# Fitting a minibinder to a GNAT family N-acetyltransferase

This site on a GNAT family N-acetyltransferase posed a mixed chemical problem. A strand offered backbone groups for hydrogen bonding, while the neighboring helices presented hydrophobic side chains interspersed with charged ones. A binder had to cover the greasy surface without leaving polar groups stranded. The structures and binding effects described here are a prediction model's presumably reasonable guesses, not measurements.

Target sequence: MDSFDCGQENLNRYLQRYALMSQRSGAAQTYVGVADEEVIGYYSLVVSNVTYGDASARLKKGLSRNPVPVMLLARLATNLDWQEKGVGAGLLRDVMQRTVQVVDIAGVRAFIVHAKDDKAEAFYEHVDFIPSPTDPYHLYLLITDIRKTMQN

Starting minibinder, 82 residues: MSILEKLLKKYEELKKSSKFSVLPFIGKNVSSVLPRKENGDLYLLIITKDGRTFFYPVFSVETEKQLEKLVKIYEKYVKLYQ

Computed backbone of the complex, before any changes:
């Protein structure tokens, strides 16, 4: 892990120092992408919520005015040497499949990502994530839409 | 095109060239890792040194043979962090 470098020191340090502690405490679940027996990326997944007033109309439809339960992709990082090679897409594909299985046992409305920049935002929109009305860098995908993808 | 199909296209070269896999990050406390298949679903059974058992679904492989290869990779990964 000491050689992992995604270009963001806080994300490097999280994998190196905090991911295992967070996992043991139940605060987050971390998964690593491996190629050529090297860790080349990772993501962390947490349960969260979106304030009802900040949620889009589609996200709120049919719900009471309580916080909207969601799964949050809290971290997504790719080793610098492996960037632009589809690692992020592979990690995202894995976490979406995993999220659908979790929501079969718990009430979760949507899967949420936070884009760090315009490039990440464009990537998420390309794969059908929808920007939130209050922050274009917060994007969501309804669980029902993810499930439709898995039925095919 | 479905969301999963769009994502597959974006990592297609990596999938073909590097045998990309996604593994649970558990760290130094792993005692053993075993492949499991139930109802067409593939899992890693992970046993920790303190006796806890975890079942982790694996979506990056499609066959039991591929899962067995993944277990060998995970065992090497565990050795690096123990």
């Amino acid at each position: 892990m000491d050689s992992f470098d995604c270009g963001q020191e806080n994300l490097n340090r999280y994998l190196q120092r905090y991911a295992l502690m967070s996992q043991r405490s139940g605060a987050a679940q971390t998964y690593v992408g491996v190629a050529d027996e090297e860790v080349i990326g990772y993501y962390s997944l947490v349960v969260s919520n979106v304030t009802y007033g900040d949620a889009s109309a589609r996200l709120k439809k049919g719900l009471s005015r309580n916080p909207v339960p969601v799964m949050l992709l809290a971290r997504l990082a790719t080793n610098l040497d492996w960037q632009e090679k589809g690692v992020g897409a592979g990690l995202l594909r894995d976490v979406m499949q995993r999220t659908v299985q979790v929501v079969d046992i718990a009430g979760v409305r949507a899967f949420i990502v936070h884009a760090k920049d315009d490039k990440a935002e464009a990537f998420y929109e390309h794969v059908d994530f929808i920007p939130s009305p209050t922050d274009p860098y917060h994007l969501y995908l309804l669980i029902t839409d993810i499930r439709k993808t898995m039925q095919n | 095109m479905s969301i999963l199909e769009k994502l597959l296209k974006k990592y297609e070269e990596l999938k073909k060239s590097s045998k990309f896999s996604v593994l649970p990050f558990i760290g130094k406390n792993v005692s053993s890792v075993l492949p499991r298949k139930e109802n067409g679903d593939l899992y890693l059974l992970i046993i920790t040194k303190d006796g806890r058992t975890f079942f982790y679904p694996v979506f990056s492989v499609e066959t039991e043979k591929q899962l067995e290869k993944l277990v060998k990779i995970y065992e090497k990964y565990v050795k690096l962090y123990q």

In the starting model, the binder's first helix lay against the target helix bearing A89 and R93, and its first strand paired with target V32 and V34. Binder P57 and F59 met target R98 and Q101, and the binder's second helix reached target E37 and V39. Each round introduced mutations into the template, meaning the best design so far. Mutations always refer to the binder.

## The paired strand and its surroundings

Round 1 combined L23I and F59H, and the predicted outcome was a loss of affinity. Binder L23 had made a backbone hydrogen bond with target V32 and rested against V34, while the binder's loop residue F59 lay across target Q97, R98 and Q101. Histidine, smaller and more polar, may have covered those long side chains less well. The variant could not be placed reliably, however, and either mutation could have been responsible.

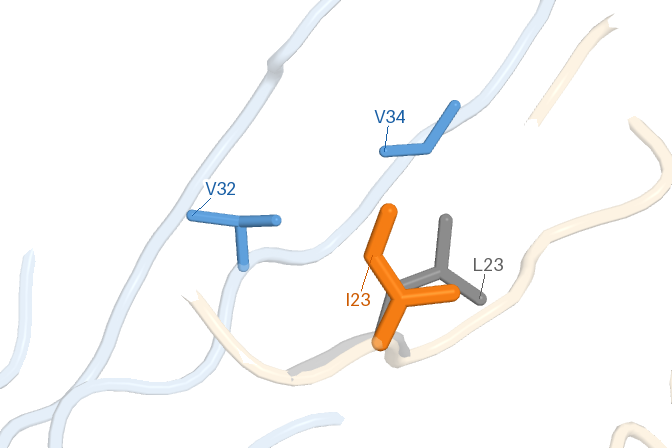
L23I beside target V32 and V34, with the old side chain in gray, the new one in orange and target residues in blue. Dashes in these pictures mark polar contacts in a single prediction; a bond that most other predictions lack is treated as absent in the text.

In round 2, L7V with Y81I was predicted to be unfavorable for binding. Binder L7 had reached from the first helix into target A89, L92, R93 and V127. Binder Y81, on the second helix, had touched target M1 and hydrogen-bonded to its backbone. Valine has less reach and isoleucine lacks a hydroxyl, so both were plausible liabilities, though there was no trustworthy pose to check.

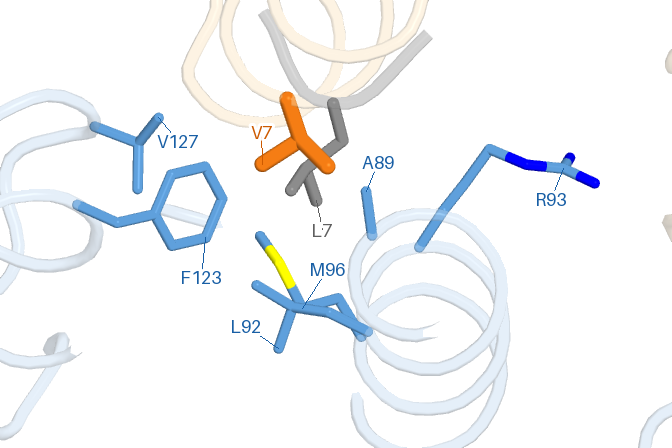
L7V among target A89, L92, R93, M96, F123 and V127.

My read on round 3, L23R with L80V, was a large predicted loss in affinity. Binder L80 had only grazed target E37, so I suspected the arginine, which put a charge where leucine had met the hydrophobic target V34. With the binding mode unresolved, that remained a suspicion.

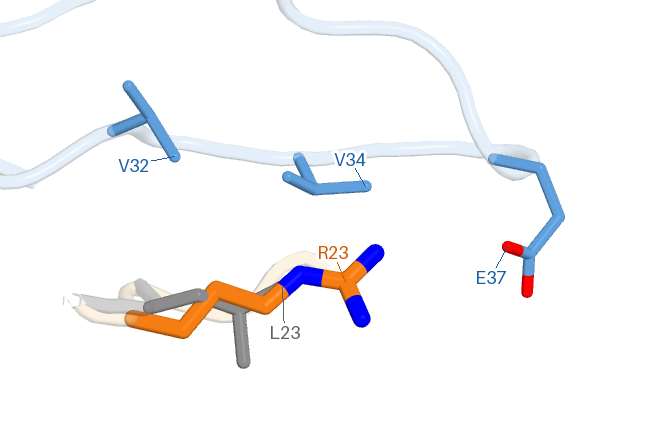
L23R with target V32, V34 and E37.

According to the prediction, the K19Y and L23V variant of round 4 bound about as well as the template. Binder V23 kept the backbone bond to target V32 but gave up the packing against V34, and loop position 19 brushed target V34 with either side chain. Elsewhere, binder K10 picked up target A89 and binder V22 picked up target L91. Leucine thus seemed dispensable while the strand pairing held, but the template stayed unchanged.

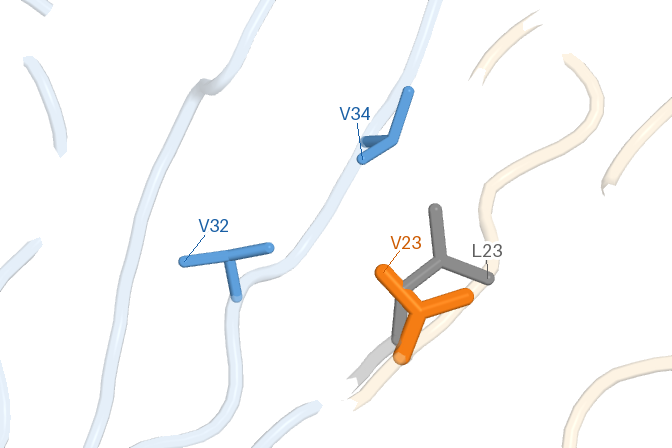
L23V next to target V32 and V34.

## The loop phenylalanines

For S18A with F59Q in round 5, the computed binding outcome against the template was a loss. Binder S18, at the end of the first helix, had touched target W82. Glutamine at binder position 59 removed the flat ring that had covered target Q97, R98 and Q101. That could explain the result, but the new placement was uncertain and neither mutation was tested alone.

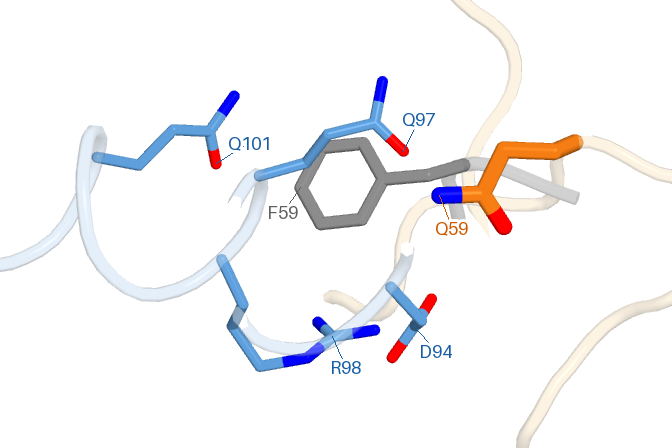
F59Q with target D94, Q97, R98 and Q101, the variant laid onto the earlier design's pose.

Versus the template, F20V with K76Y in round 6 was predicted to bind worse. Binder F20 had occupied a patch formed by target G33, I40, G90 and L91, where the glycines leave room for a ring to approach the backbone. Binder K76 had formed a salt bridge with target E37. No dependable pose emerged, but valine probably underfilled the patch, and tyrosine could not supply the charge.

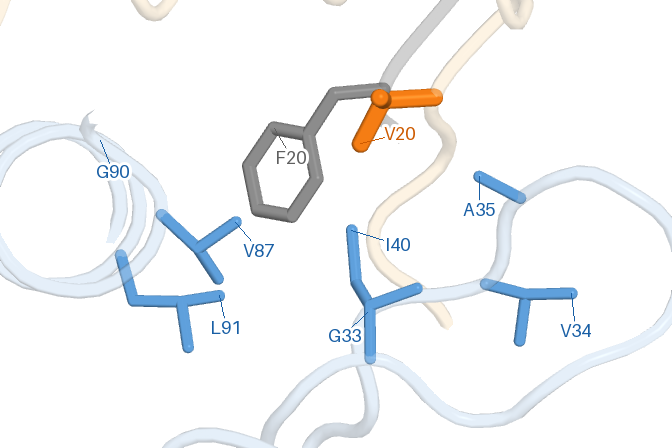
F20V amid target G33, I40, V87, G90 and L91.

Round 7 paired K10V with F20I, and the prediction was a loss of affinity. The long side chain of binder K10 had lain against target F123 and H126, which valine might struggle to reach. Isoleucine kept position 20 hydrophobic but, like valine, lacked the ring's breadth. This fitted a need for a large, flat residue there, although the pose was again uncertain and both tests included another mutation.

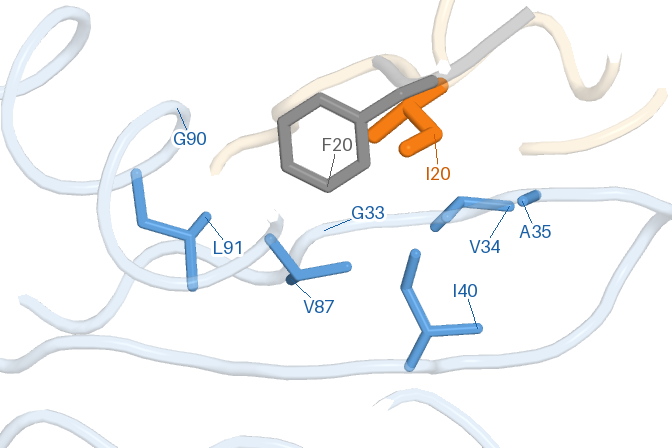
F20I amid target G33, I40, V87, G90 and L91.

## In and around the binder's strands

In round 8, I26Y with P57K was predicted to be favorable for binding, and the variant became the template. Binder position 26 remained at the fringe of target L20 and Q23. On the binder's fourth strand, K57 kept proline's backbone hydrogen bond to target R98 and its contact with Q101. These unchanged contacts did not explain the gain.

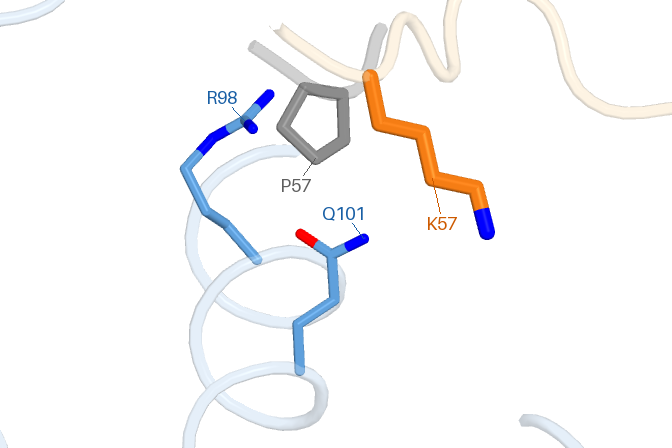
P57K beside target R98 and Q101.

I read round 9, L14G with V22S, as a probable loss in modelled affinity. Binder L14 had leaned on target W82 and V87, and binder V22, in the paired strand, on target D94. Both mutations removed nonpolar surface, and glycine also tends to destabilize a helix. Either effect might have mattered, as the model settled on no clear arrangement.

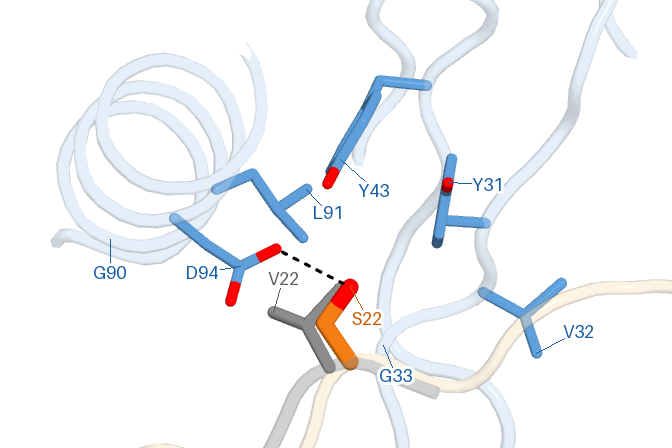
V22S with target Y31, Y43, L91 and D94 among its neighbors.

By the prediction, the V22H and F59E variant of round 10 bound far worse than the template. Its contacts could not be assigned reliably. Histidine may have been too bulky or polar for valine's place beside target D94. Glutamate might have seemed a natural partner for target R98, but it sacrificed the phenylalanine ring, and every variant lacking binder F59 had fared worse.

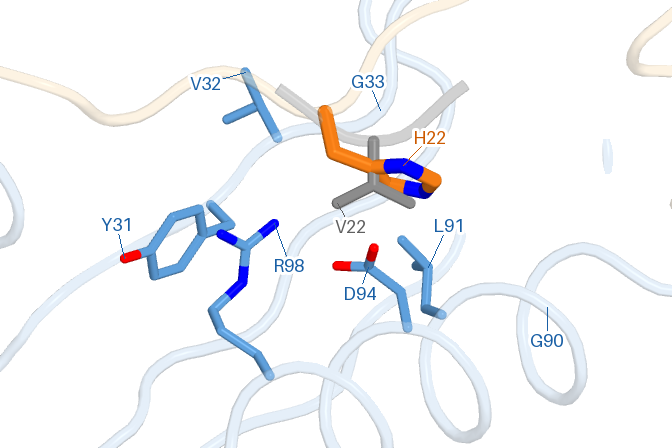
V22H near target Y31, L91, D94 and R98.

For S21Y with P24K in round 11, the computed outcome relative to the template was a gain in binding, and both were carried forward. Binder Y21 kept the backbone pairing with target V34. Binder K24, in the loop after the strand, preserved proline's contact with target Y31 and added a hydrogen bond to Q29. Lysine suits such a spot because its stem can pack while its tip donates a bond, though the tyrosine may also have contributed.

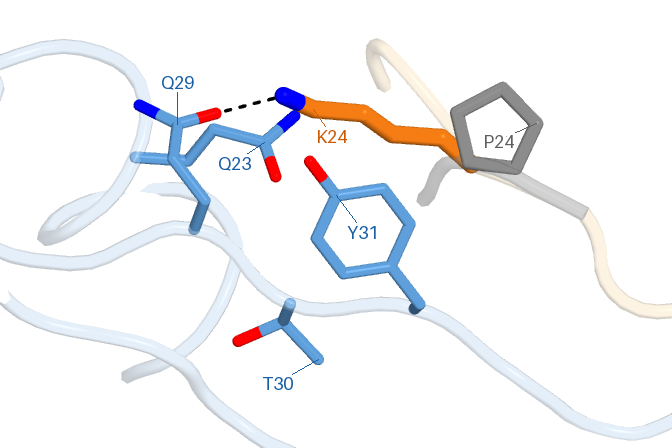
P24K with target Q23, Q29, T30 and Y31.

## The second helix and the charged rim

Against the template, Y26L with Y77L in round 12 was expected to bind about equally well, and it was not retained. Binder position 26 still hardly engaged target L20 and Q23. At binder position 77, the packing shifted from target V39 to V34, while binder K76 stopped resting against target E37. This looked like a roughly even trade.

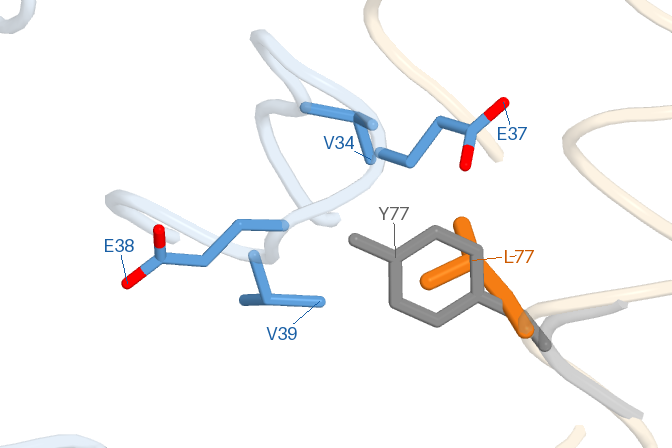
Y77L with target V34, E37, E38 and V39.

Round 13 tried Y77L with K19G, and the predicted outcome was a gain of affinity, making this the template. Binder L77 again met target V34. Binder G19 only skirted target V34, A35 and D36, but binder S18 gained a backbone hydrogen bond with target D36. The first helix also resettled: binder I3 exchanged target M96 and L141 for H126, binder L7 gained target F123, and binder L4 lost target M150. Glycine's flexibility may have let the loop fit more closely, although Y26L could have masked a benefit of Y77L in the previous round.

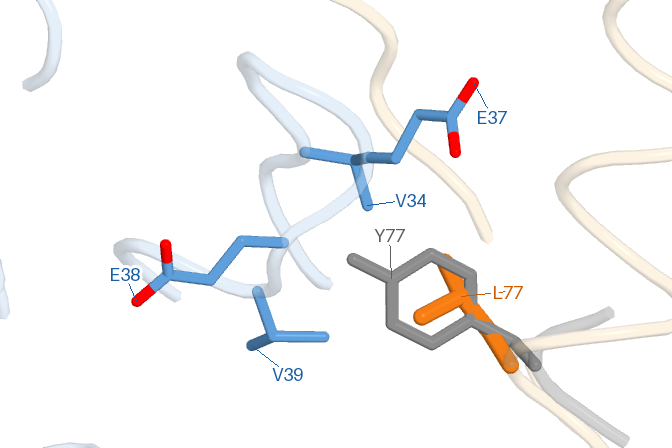
Y77L, here made alongside K19G, near target V34, E37, E38 and V39.

In round 14, Y11E with L80K was computed to be favorable for binding, and both entered the template. Binder Y11 had lain against target G90 and R93; glutamate kept the G90 contact and formed a salt bridge with R93. Binder L80 had lacked a steady partner, whereas lysine made a salt bridge with target E38 and a hydrogen bond to the E37 backbone. Each mutation set an opposite charge beside a target charge, a likely source of the gain. Binder L4 also gained target R93, while the previous round's contact changes at binder I3, L7 and S18 reversed.

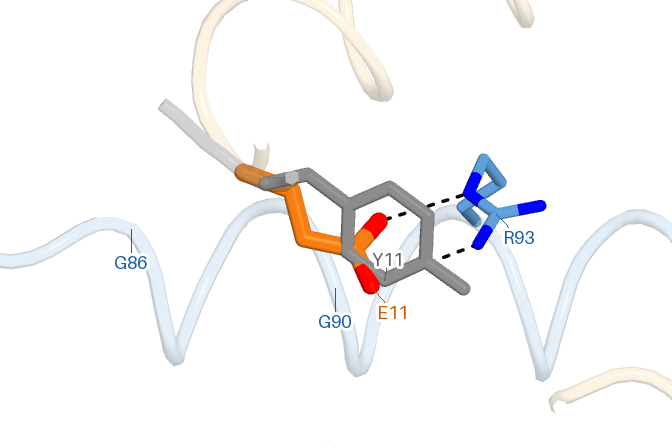
Y11E beside target G86, G90 and R93.

## The loop after the paired strand

My read on V22I with F25V in round 15 was a loss in predicted affinity. Binder I22 added target L91 to its contact with D94. Binder V25, like the phenylalanine, touched target M1 and V32 and made a backbone hydrogen bond to Q23. The losses lay elsewhere: binder K24 lost a hydrogen bond to target Q23 while gaining packing on Q29, binder L77 left target E37, and binder Y81 lost its bond to the target V39 backbone. The altered side-chain volumes may have shifted these neighbors.

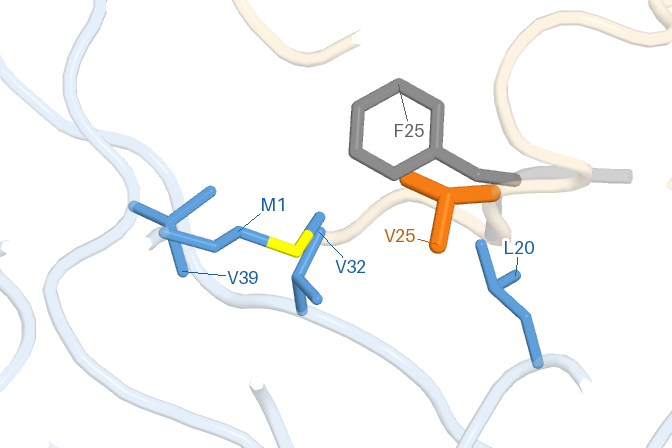
F25V among target M1, L20, V32 and V39.

## Along the first helix

According to the prediction, the I3T and E11G variant of round 16 bound far worse than the template. Binder I3 had nestled against target M96, D128 and L141; threonine instead lay on target H126 and V127, hydrogen-bonding to D128 and the H126 backbone. Glycine removed the salt bridge from position 11 to target R93. Binder E12 took up that arginine and binder E5 touched target T149, but binder L4 lost target R93, and binder K6 lost its hold on target H126 and V127. The helix seemed to have shifted, with the new polar contacts failing to compensate.

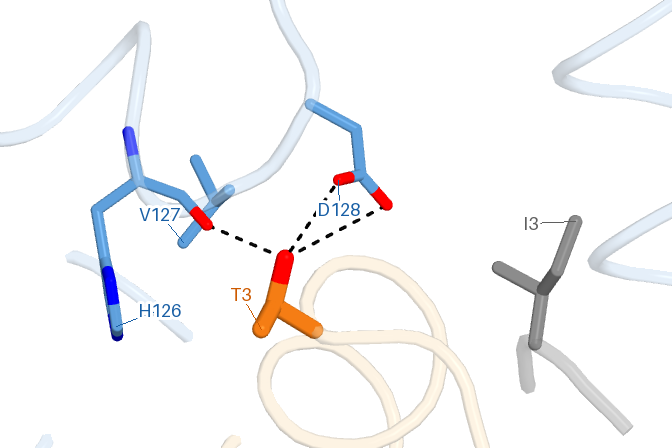
I3T with target H126, V127 and D128, the old binder laid onto the new pose.

For L14K with S18E in round 17, the modelled binding outcome against the template was a large loss. Binder L14 had covered target W82 and V87, with binder S18 also on W82, and neither replacement kept a steady contact. Even binder I3, at the far end of the helix, lost target M96, D128 and L141, while binder K24 gained packing on target Q29. Placing charges over a hydrophobic patch probably disturbed the seating of the whole helix.

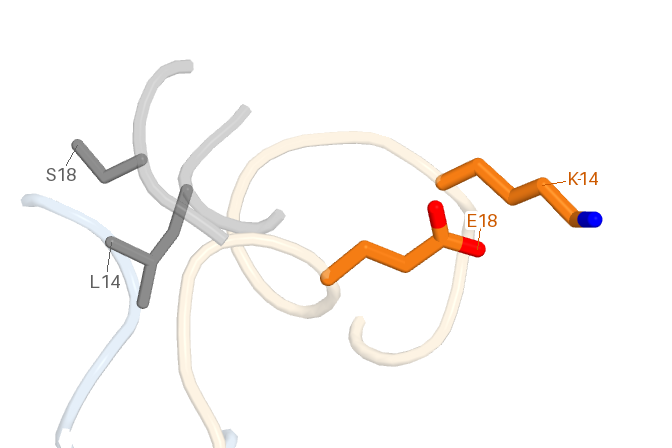
L14K and S18E, the old binder laid onto the new pose, with no target residue close enough to be drawn.

## What the target wants

The best design came from round 14 and carried Y11E, K19G, S21Y, P24K, I26Y, P57K, Y77L and L80K. It was predicted to bind far better than the start, and its interface was modelled with confidence.

Final sequence: MSILEKLLKKEEELKKSSGFYVLKFYGKNVSSVLPRKENGDLYLLIITKDGRTFFYKVFSVETEKQLEKLVKIYEKLVKKYQ

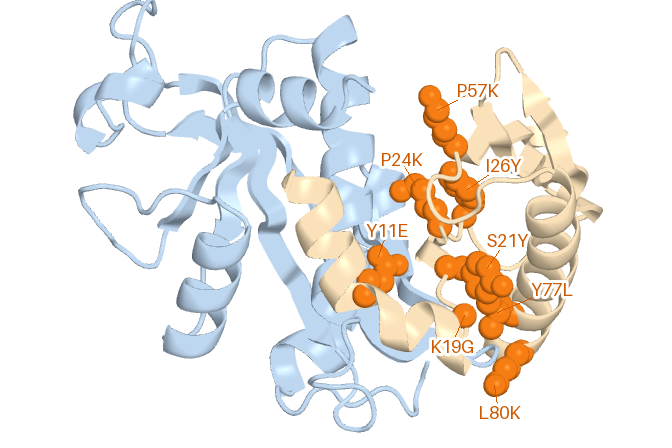
The whole final complex, with the target in pale blue, the binder in pale orange and side chains that differ from the start as orange spheres.

Because mutations came in pairs, preferences at single positions are inferences. The predictions favored a hydrophobic face on the binder's first helix, with I3, L7 and L14 spanning the target surface from M96 and L141 to W82 and V87. They favored aromatic rings at binder positions 20, 25 and 59, and a strand paired with target V32 and V34. Within that binder strand, position 22 fared best as valine, and position 23 accepted leucine or valine.

Around this core, the predictions favored complementary polar groups: binder E11 facing target R93, binder K76 and K80 facing target E37 and E38, and binder K24 reaching target Q29. Glycine was well accommodated in the binder's loop at position 19. The changes to avoid, on this evidence, were glycine within the first helix, smaller replacements for the rings or the helix's hydrophobic anchors, and charges facing the nonpolar surface at target W82, V87 or V34.